Scientist: The target is a glutaredoxin-like domain from Microbacteriaceae: MTTLTLIGKPDCHLCDVASEIIDTVIAEMPDAAAENIEIVEASIQEDPALYDLWWEKIPVVLIDGELHAHWRLSADRLRSALEDAVVSDMKETR

The starting minibinder is: SNNMSPKSILRLFKILAAKLKRKKARGASEEEKGRTIARMRRLIEMAAGNPELVRELKEMLAAVL

In silico complex, binder last:
Amino acid sequence: MTTLTLIGKPDCHLCDVASEIIDTVIAEMPDAAAENIEIVEASIQEDPALYDLWWEKIPVVLIDGELHAHWRLSADRLRSALEDAVVSDMKETR
Amino acid sequence: SNNMSPKSILRLFKILAAKLKRKKARGASEEEKGRTIARMRRLIEMAAGNPELVRELKEMLAAVL
């Protein structure tokens, strides 16, 4: 299972744009890959630790807890990173 | 790239339907839910050349509204 985390806040235009890119990229991936990706959304307004880390950088995308992108998200780069993460995670028994 | 296949349209629609269900469960605002619904309606428009897909998408939307 590959986990994608989108860190943002309510009423955030760039966060909405990032969310749409994420949804579309996953929708266009093969079923086998898409079924192994979990999307987790988190808000800096609901978590002080996330606020302290990320308030200047939202939207933030983490893949398996590692920073992939902040502010602006590229669909092509995201697709490549997710494909790699899914393959890596499928080779491991986690 | 800009031409979503019927399969991709259906998958994105299912992702958005699940998102809408979660938003309803946590009491999201009408504005937040409305943005998701608007994306779902745009997918129905994109599917216009495929009547069977359009019917399926409309049934799924009605079930989640």
């Amino acid at each position: 299972m590959t986990t994608l985390t989108l860190i943002g806040k309510p009423d955030c235009h760039l966060c909405d744009v990032a969310s749409e890119i994420i949804d579309t990229v996953i929708a266009e991936m093969p079923d086998a890959a898409a079924e192994n990706i979990e999307i987790v959304e988190a808000s800096i307004q609901e978590d002080p630790a996330l606020y302290d880390l990320w308030w200047e950088k939202i939207p933030v995308v983490l893949i398996d807890g590692e920073l992939h992108a902040h502010w602006r998200l590229s669909a092509d780069r995201l697709r490549s990173a997710l494909e790699d993460a899914v393959v890596s995670d499928m080779k491991e028994t986690r | 790239s800009n031409n979503m296949s019927p399969k991709s349209i259906l998958r994105l629609f299912k992702i958005l339907a699940a998102k809408l269900k979660r938003k309803k469960a946590r009491g999201a605002s009408e504005e937040e839910k409305g943005r998701t619904i608007a994306r779902m309606r745009r997918l129905i428009e994109m599917a216009a050349g495929n009547p069977e897909l359009v019917r399926e998408l409309k049934e799924m939307l009605a079930a989640v509204l």

Colleague: The structures are computed rather than measured, so every effect on binding is a prediction.

Scientist: Assess whether I15->L + L16->F + R42->V in the binder damages predicted binding.

Colleague: It does, severely. In the parent sequence, I15 on the first helix rests against target D23 and A27, L16 grazes D23, and R42 on the second helix has no steady partner. The variant cannot be placed reliably, perhaps because the reshaped side chains fit poorly against the target helix.

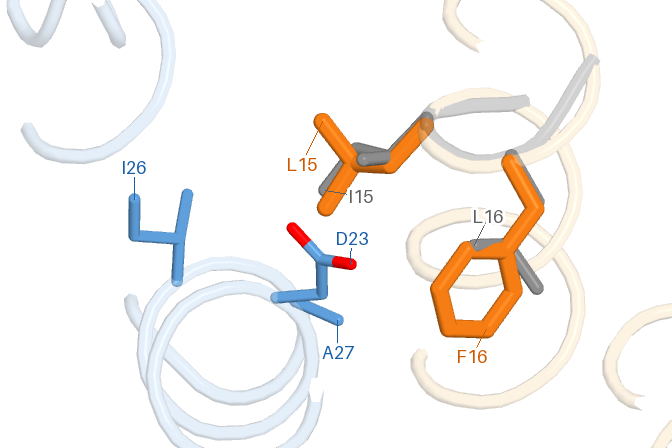
I15->L and L16->F overlaid on the parent's pose near target D23, I26 and A27, with old side chains gray, new ones orange and target residues blue. Each close-up shows one of several predicted models, with close polar atoms joined by dashes; some don't hold up in repeat predictions, and the text doesn't count them.

Scientist: Could R11->N + L12->F + K19->R give a tighter hold?

Colleague: No, a far looser one is predicted, with no dependable pose. Binder R11 normally lies against target A27, D31 and A34, forming a salt bridge with D31, while L12 contacts D23 and A27. Binder K19 hydrogen-bonds to target S19 and pairs with D23 and E41. Asparagine lacks arginine's reach and charge, though any of the three substitutions could be responsible.

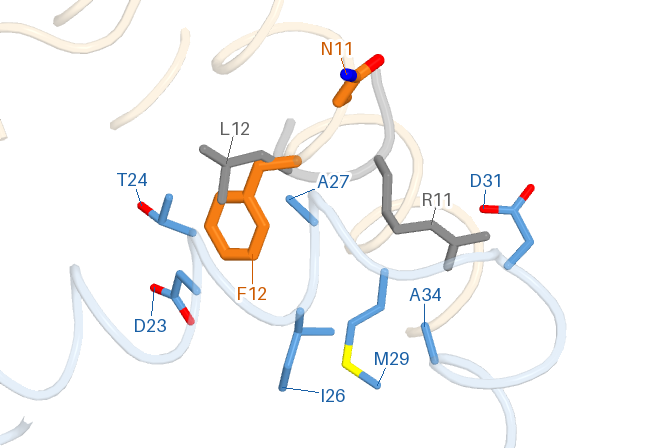
R11->N and L12->F beside target D23, A27, D31 and A34.

Scientist: I need a binder at least as good as the parent sequence. Does R39->Y + R42->Q clear that bar?

Colleague: No, it is predicted to fall far short, and its placement is uncertain. Binder R39 lies along target E20 and forms a salt bridge with D23. Removing two positive charges near this acidic surface is a plausible cause.

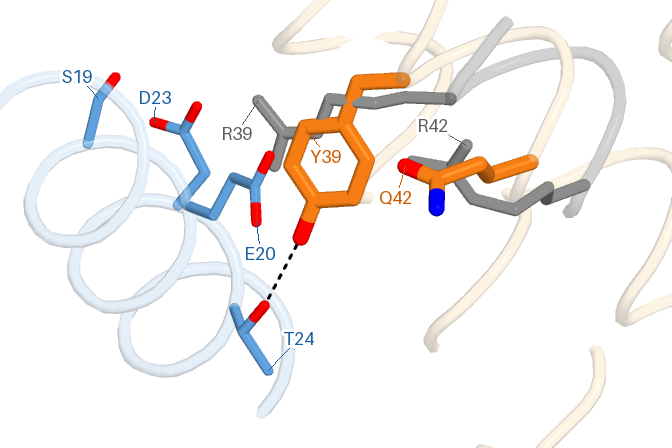
R39->Y and R42->Q near target E20 and D23.

Scientist: Should M4->D + R35->H be considered a downgrade?

Colleague: Yes, a large predicted downgrade, without a settled pose. Binder M4, in a loop, brushes target E28, which could repel an aspartate. Binder R35 pairs with target D16, a job that short, mostly neutral histidine would do poorly.

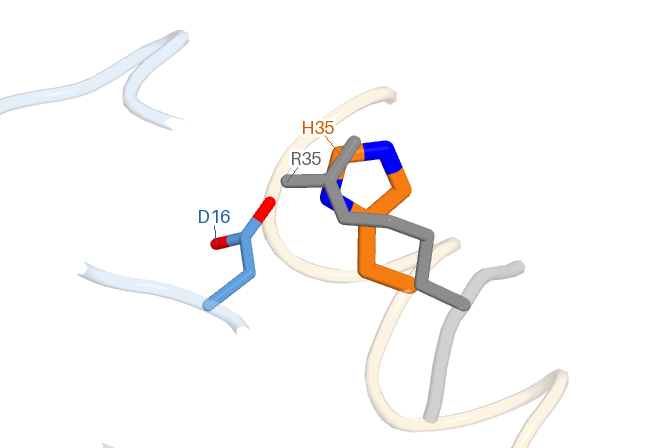
R35->H beside target D16.

Scientist: What's the binding outcome of R35->Y + R39->E?

Colleague: A predicted reduction. Both arginines that pair the second helix with target D16 and D23 are gone, and the glutamate would face acids. That may explain why no clear binding geometry emerges.

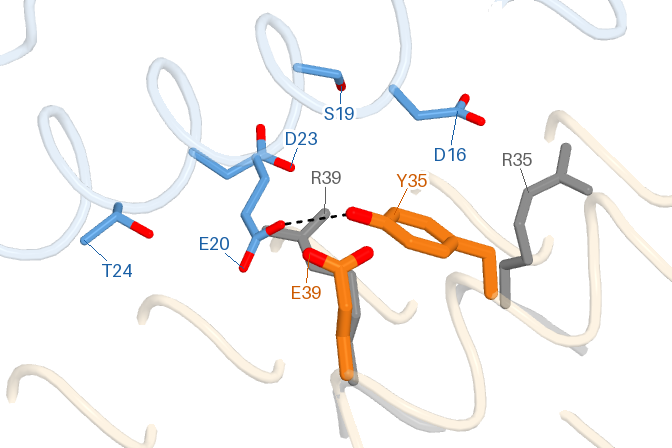
R39->E and R35->Y near target D16, E20 and D23.

Scientist: Does S8->N + R35->M damage binding?

Colleague: It does; predicted binding suffers. Binder N8 skims target A27 and E28 just as serine does. M35 contacts target D16 but cannot form the salt bridge, and binder R11 loses touch with target A34. This suggests that filling the space at 35 is no replacement for charge.

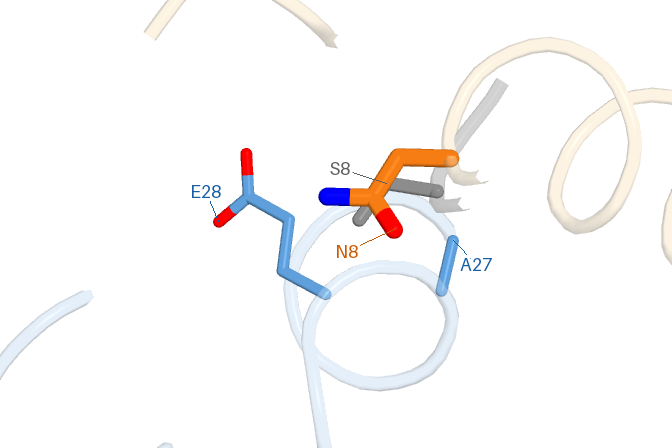
S8->N beside target A27 and E28.

Scientist: Could K7->R + S8->K + L12->N tighten the hold?

Colleague: No, the modelled hold is much looser and the pose unresolved. Arginine keeps the charge that binder K7 offers target D31. However, lysine may crowd target A27 and E28, and asparagine removes leucine's nonpolar surface beside D23 and A27.

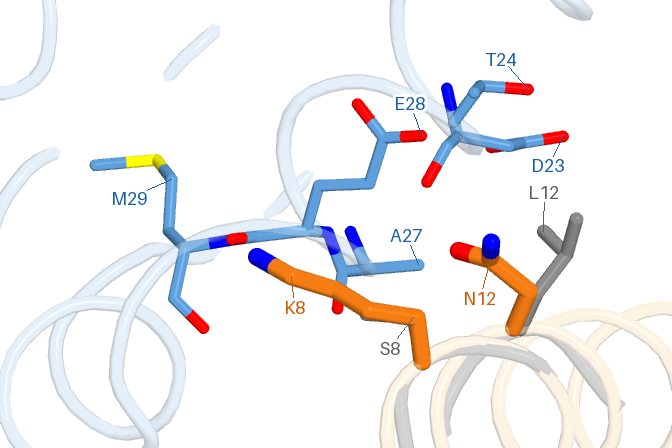
S8->K and L12->N overlaid on the parent's pose near target D23, A27 and E28.

Scientist: Does M4->L + K7->Y + R42->H at least match the parent sequence?

Colleague: No, it falls short in the prediction, with no trustworthy pose. Binder M4 and R42 make little contact in the parent, so my suspicion falls on tyrosine's inability to replace the salt bridge from K7 to target D31.

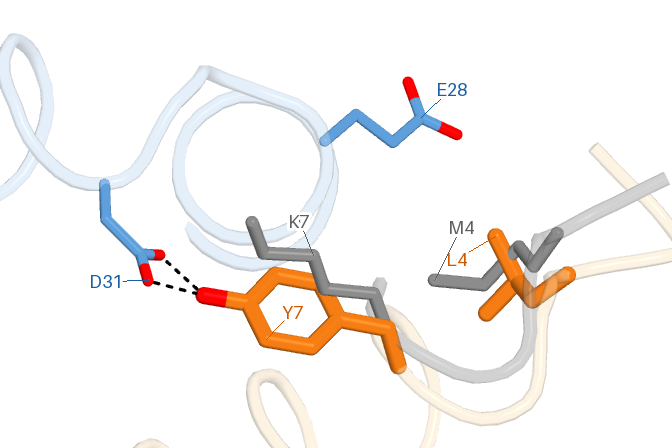
K7->Y and M4->L near target E28 and D31.

Scientist: Would K19->N + R35->Y + R39->K count as a downgrade?

Colleague: Yes, a predicted downgrade, and the binder shifts. N19 gives up lysine's partners to hydrogen-bond with the backbone of target I39. Y35 leaves target D16 for E41, while K39 takes over target S19, D23 and E41. Binder R22 and K23 gain salt bridges to target E38 and E41, but binder L12 loses target A27 and I15 loses D23. The new pairings apparently fail to make up for the lost ones and the weakened packing.

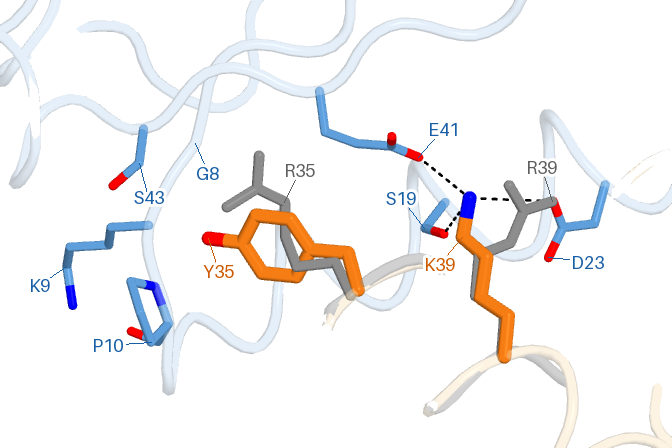
R39->K and R35->Y, with the old binder overlaid on the new pose, near target S19, D23 and E41.

Scientist: What happens to binding with S8->A + F13->Q + L65->Q?

Colleague: A large predicted improvement, making this the new parent sequence. Binder A8 settles against target E28, which serine only grazes. Alanine is small and favors helices, which may suit this close approach. Positions 13 and 65 become more polar, with no steady target contact before or after. The contacts hardly explain so large a gain, and no one substitution can claim it.

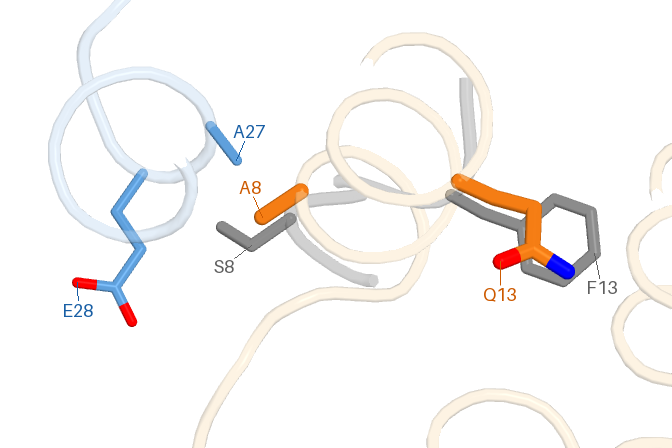
S8->A and F13->Q, with target A27 and E28.

Scientist: Assess whether R11->D + L12->F + R39->G harms binding.

Colleague: It does; predicted binding drops sharply and the pose becomes uncertain. Aspartate would put a negative charge beside target D31, phenylalanine adds bulk near A27, and glycine removes the side chain serving E20 and D23.

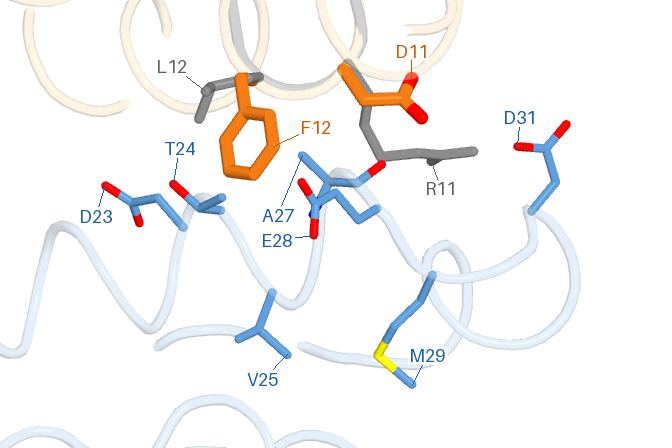
R11->D and L12->F overlaid on the parent's pose near target D23, A27 and D31.

Scientist: Might K7->H + R11->K + L12->R grip more tightly?

Colleague: No, a far weaker grip is expected, with no convincing placement. Both binder partners of target D31 change, and a long, charged side chain replaces the leucine against D23 and A27. An acidic target evidently does not guarantee that arginine fits anywhere.

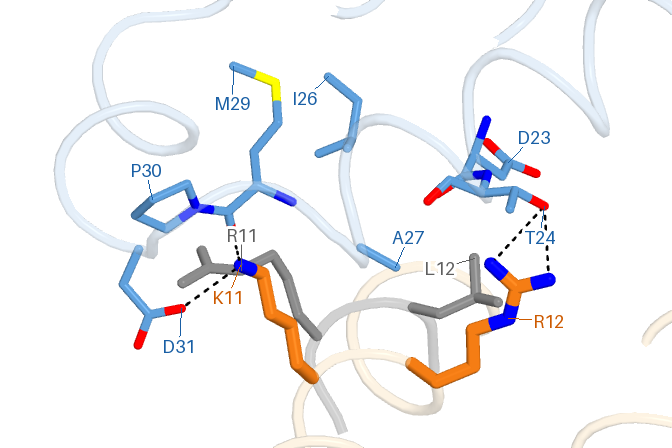
R11->K and L12->R near target D23, A27 and D31.

Scientist: Is A18->E + K23->R at least as good as the parent sequence?

Colleague: Yes, it is predicted to surpass it and becomes the parent. Binder K23 has no steady partner, whereas R23 forms a salt bridge with E41 on a target strand, plausibly through arginine's longer reach. Position 18 makes no lasting contact either way, though an indirect contribution is possible.

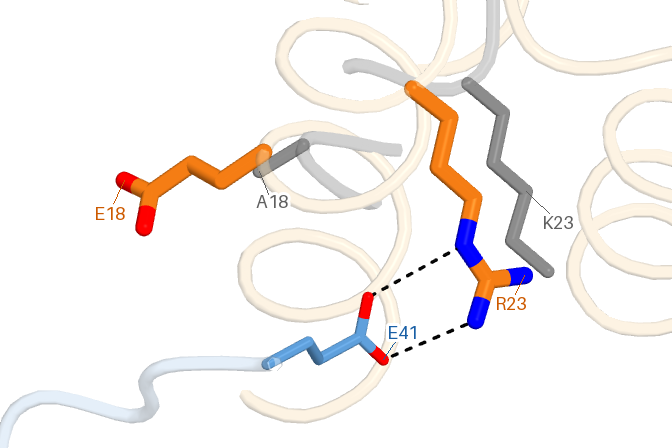
K23->R and A18->E, with target E41.

Scientist: Should we regard M4->V + R11->A as a downgrade?

Colleague: Yes, a steep one in the prediction. Binder R11, which in this parent also pairs with target E35, gives way to an alanine with no steady contact. V4 grazes target A27 but no longer E28. The binder shifts, and its S5 hydrogen-bonds to target A27 and D31. Binder K7 still touches D31 but loses the salt bridge, while A8 and I15 come off target E28 and D23 respectively. I infer that R11 helps hold the helix in register.

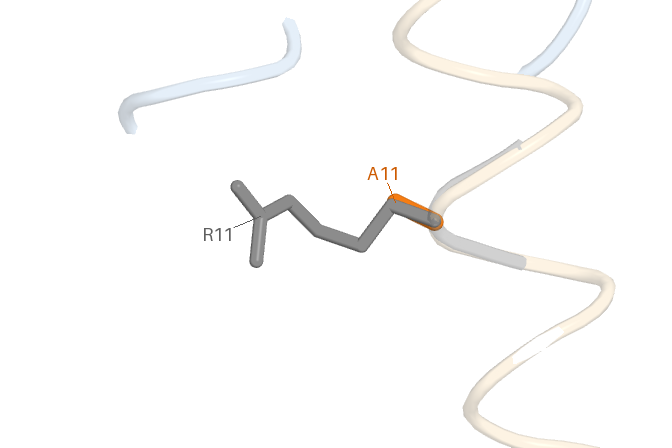
R11->A, with the old binder overlaid on the new pose and no target residue close enough to draw.

Scientist: What's the outcome of R22->K + L43->T?

Colleague: A predicted improvement, and both carry forward. Binder K22 brushes target I39 just as arginine does, and position 43 has no steady contact before or after. Binder R39 gains packing against target D23, but the contacts leave the cause largely unexplained.

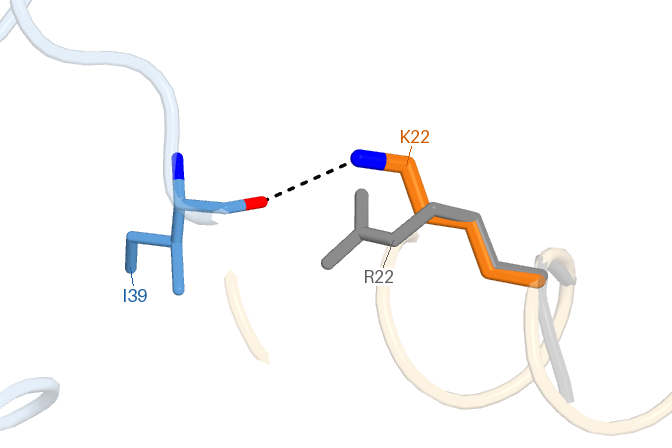
R22->K beside target I39.

Scientist: Does L16->W + R39->K hurt binding?

Colleague: It does; modelled binding weakens. Binder W16 presses against target D23 and hydrogen-bonds to it, where leucine makes only glancing contact, and binder E32 no longer sits close to the like-charged target E41. Yet K39 merely skims target D16 and E20, losing arginine's packing and its salt bridge with D23. That loss probably outweighs the gains.

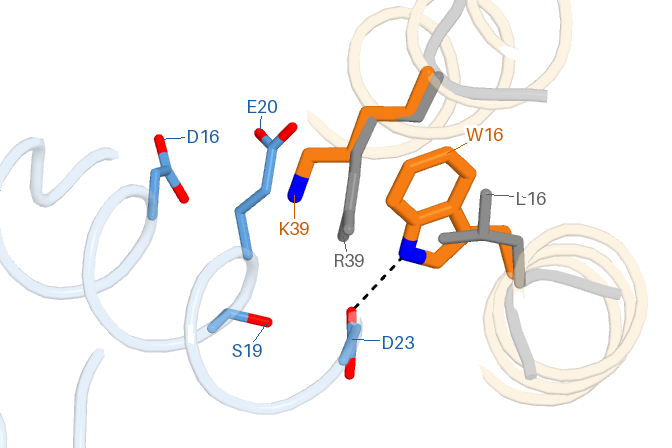
R39->K and L16->W near target D16, E20 and D23.

Scientist: Which design is best overall?

Colleague: The one combining S8->A + F13->Q + A18->E + R22->K + K23->R + L43->T + L65->Q. It has a confidently modelled interface and far better predicted binding than the start: SNNMSPKAILRLQKILAEKLKKRKARGASEEEKGRTIARMRRTIEMAAGNPELVRELKEMLAAVQ

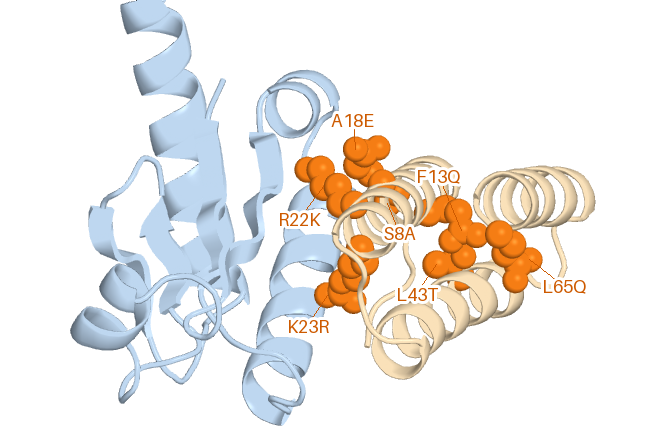
The final complex, with the target pale blue, the binder pale orange and side chains that differ from the start as orange spheres.

Scientist: What does this target want from a binder?

Colleague: The predictions favor well-placed positive side chains around a compact nonpolar patch. On the first helix, K7 and R11 pair with target D31, K19 with D23 and E41, and R23 with E41. On the second, R35, R39 and R42 pair with target D16, D23 and E20 respectively. Small A8 and aliphatic L12 and I15 pack along the target helix from D23 to E28.

They disfavor neutral or acidic replacements for those salt-bridging residues, lysine for arginine at 11 or 39, and aromatic or polar residues at 12, although these substitutions all come in combinations. Binder E31 and E32 remain near target D11 and E41, so relieving those like-charge pairs is an untested possibility.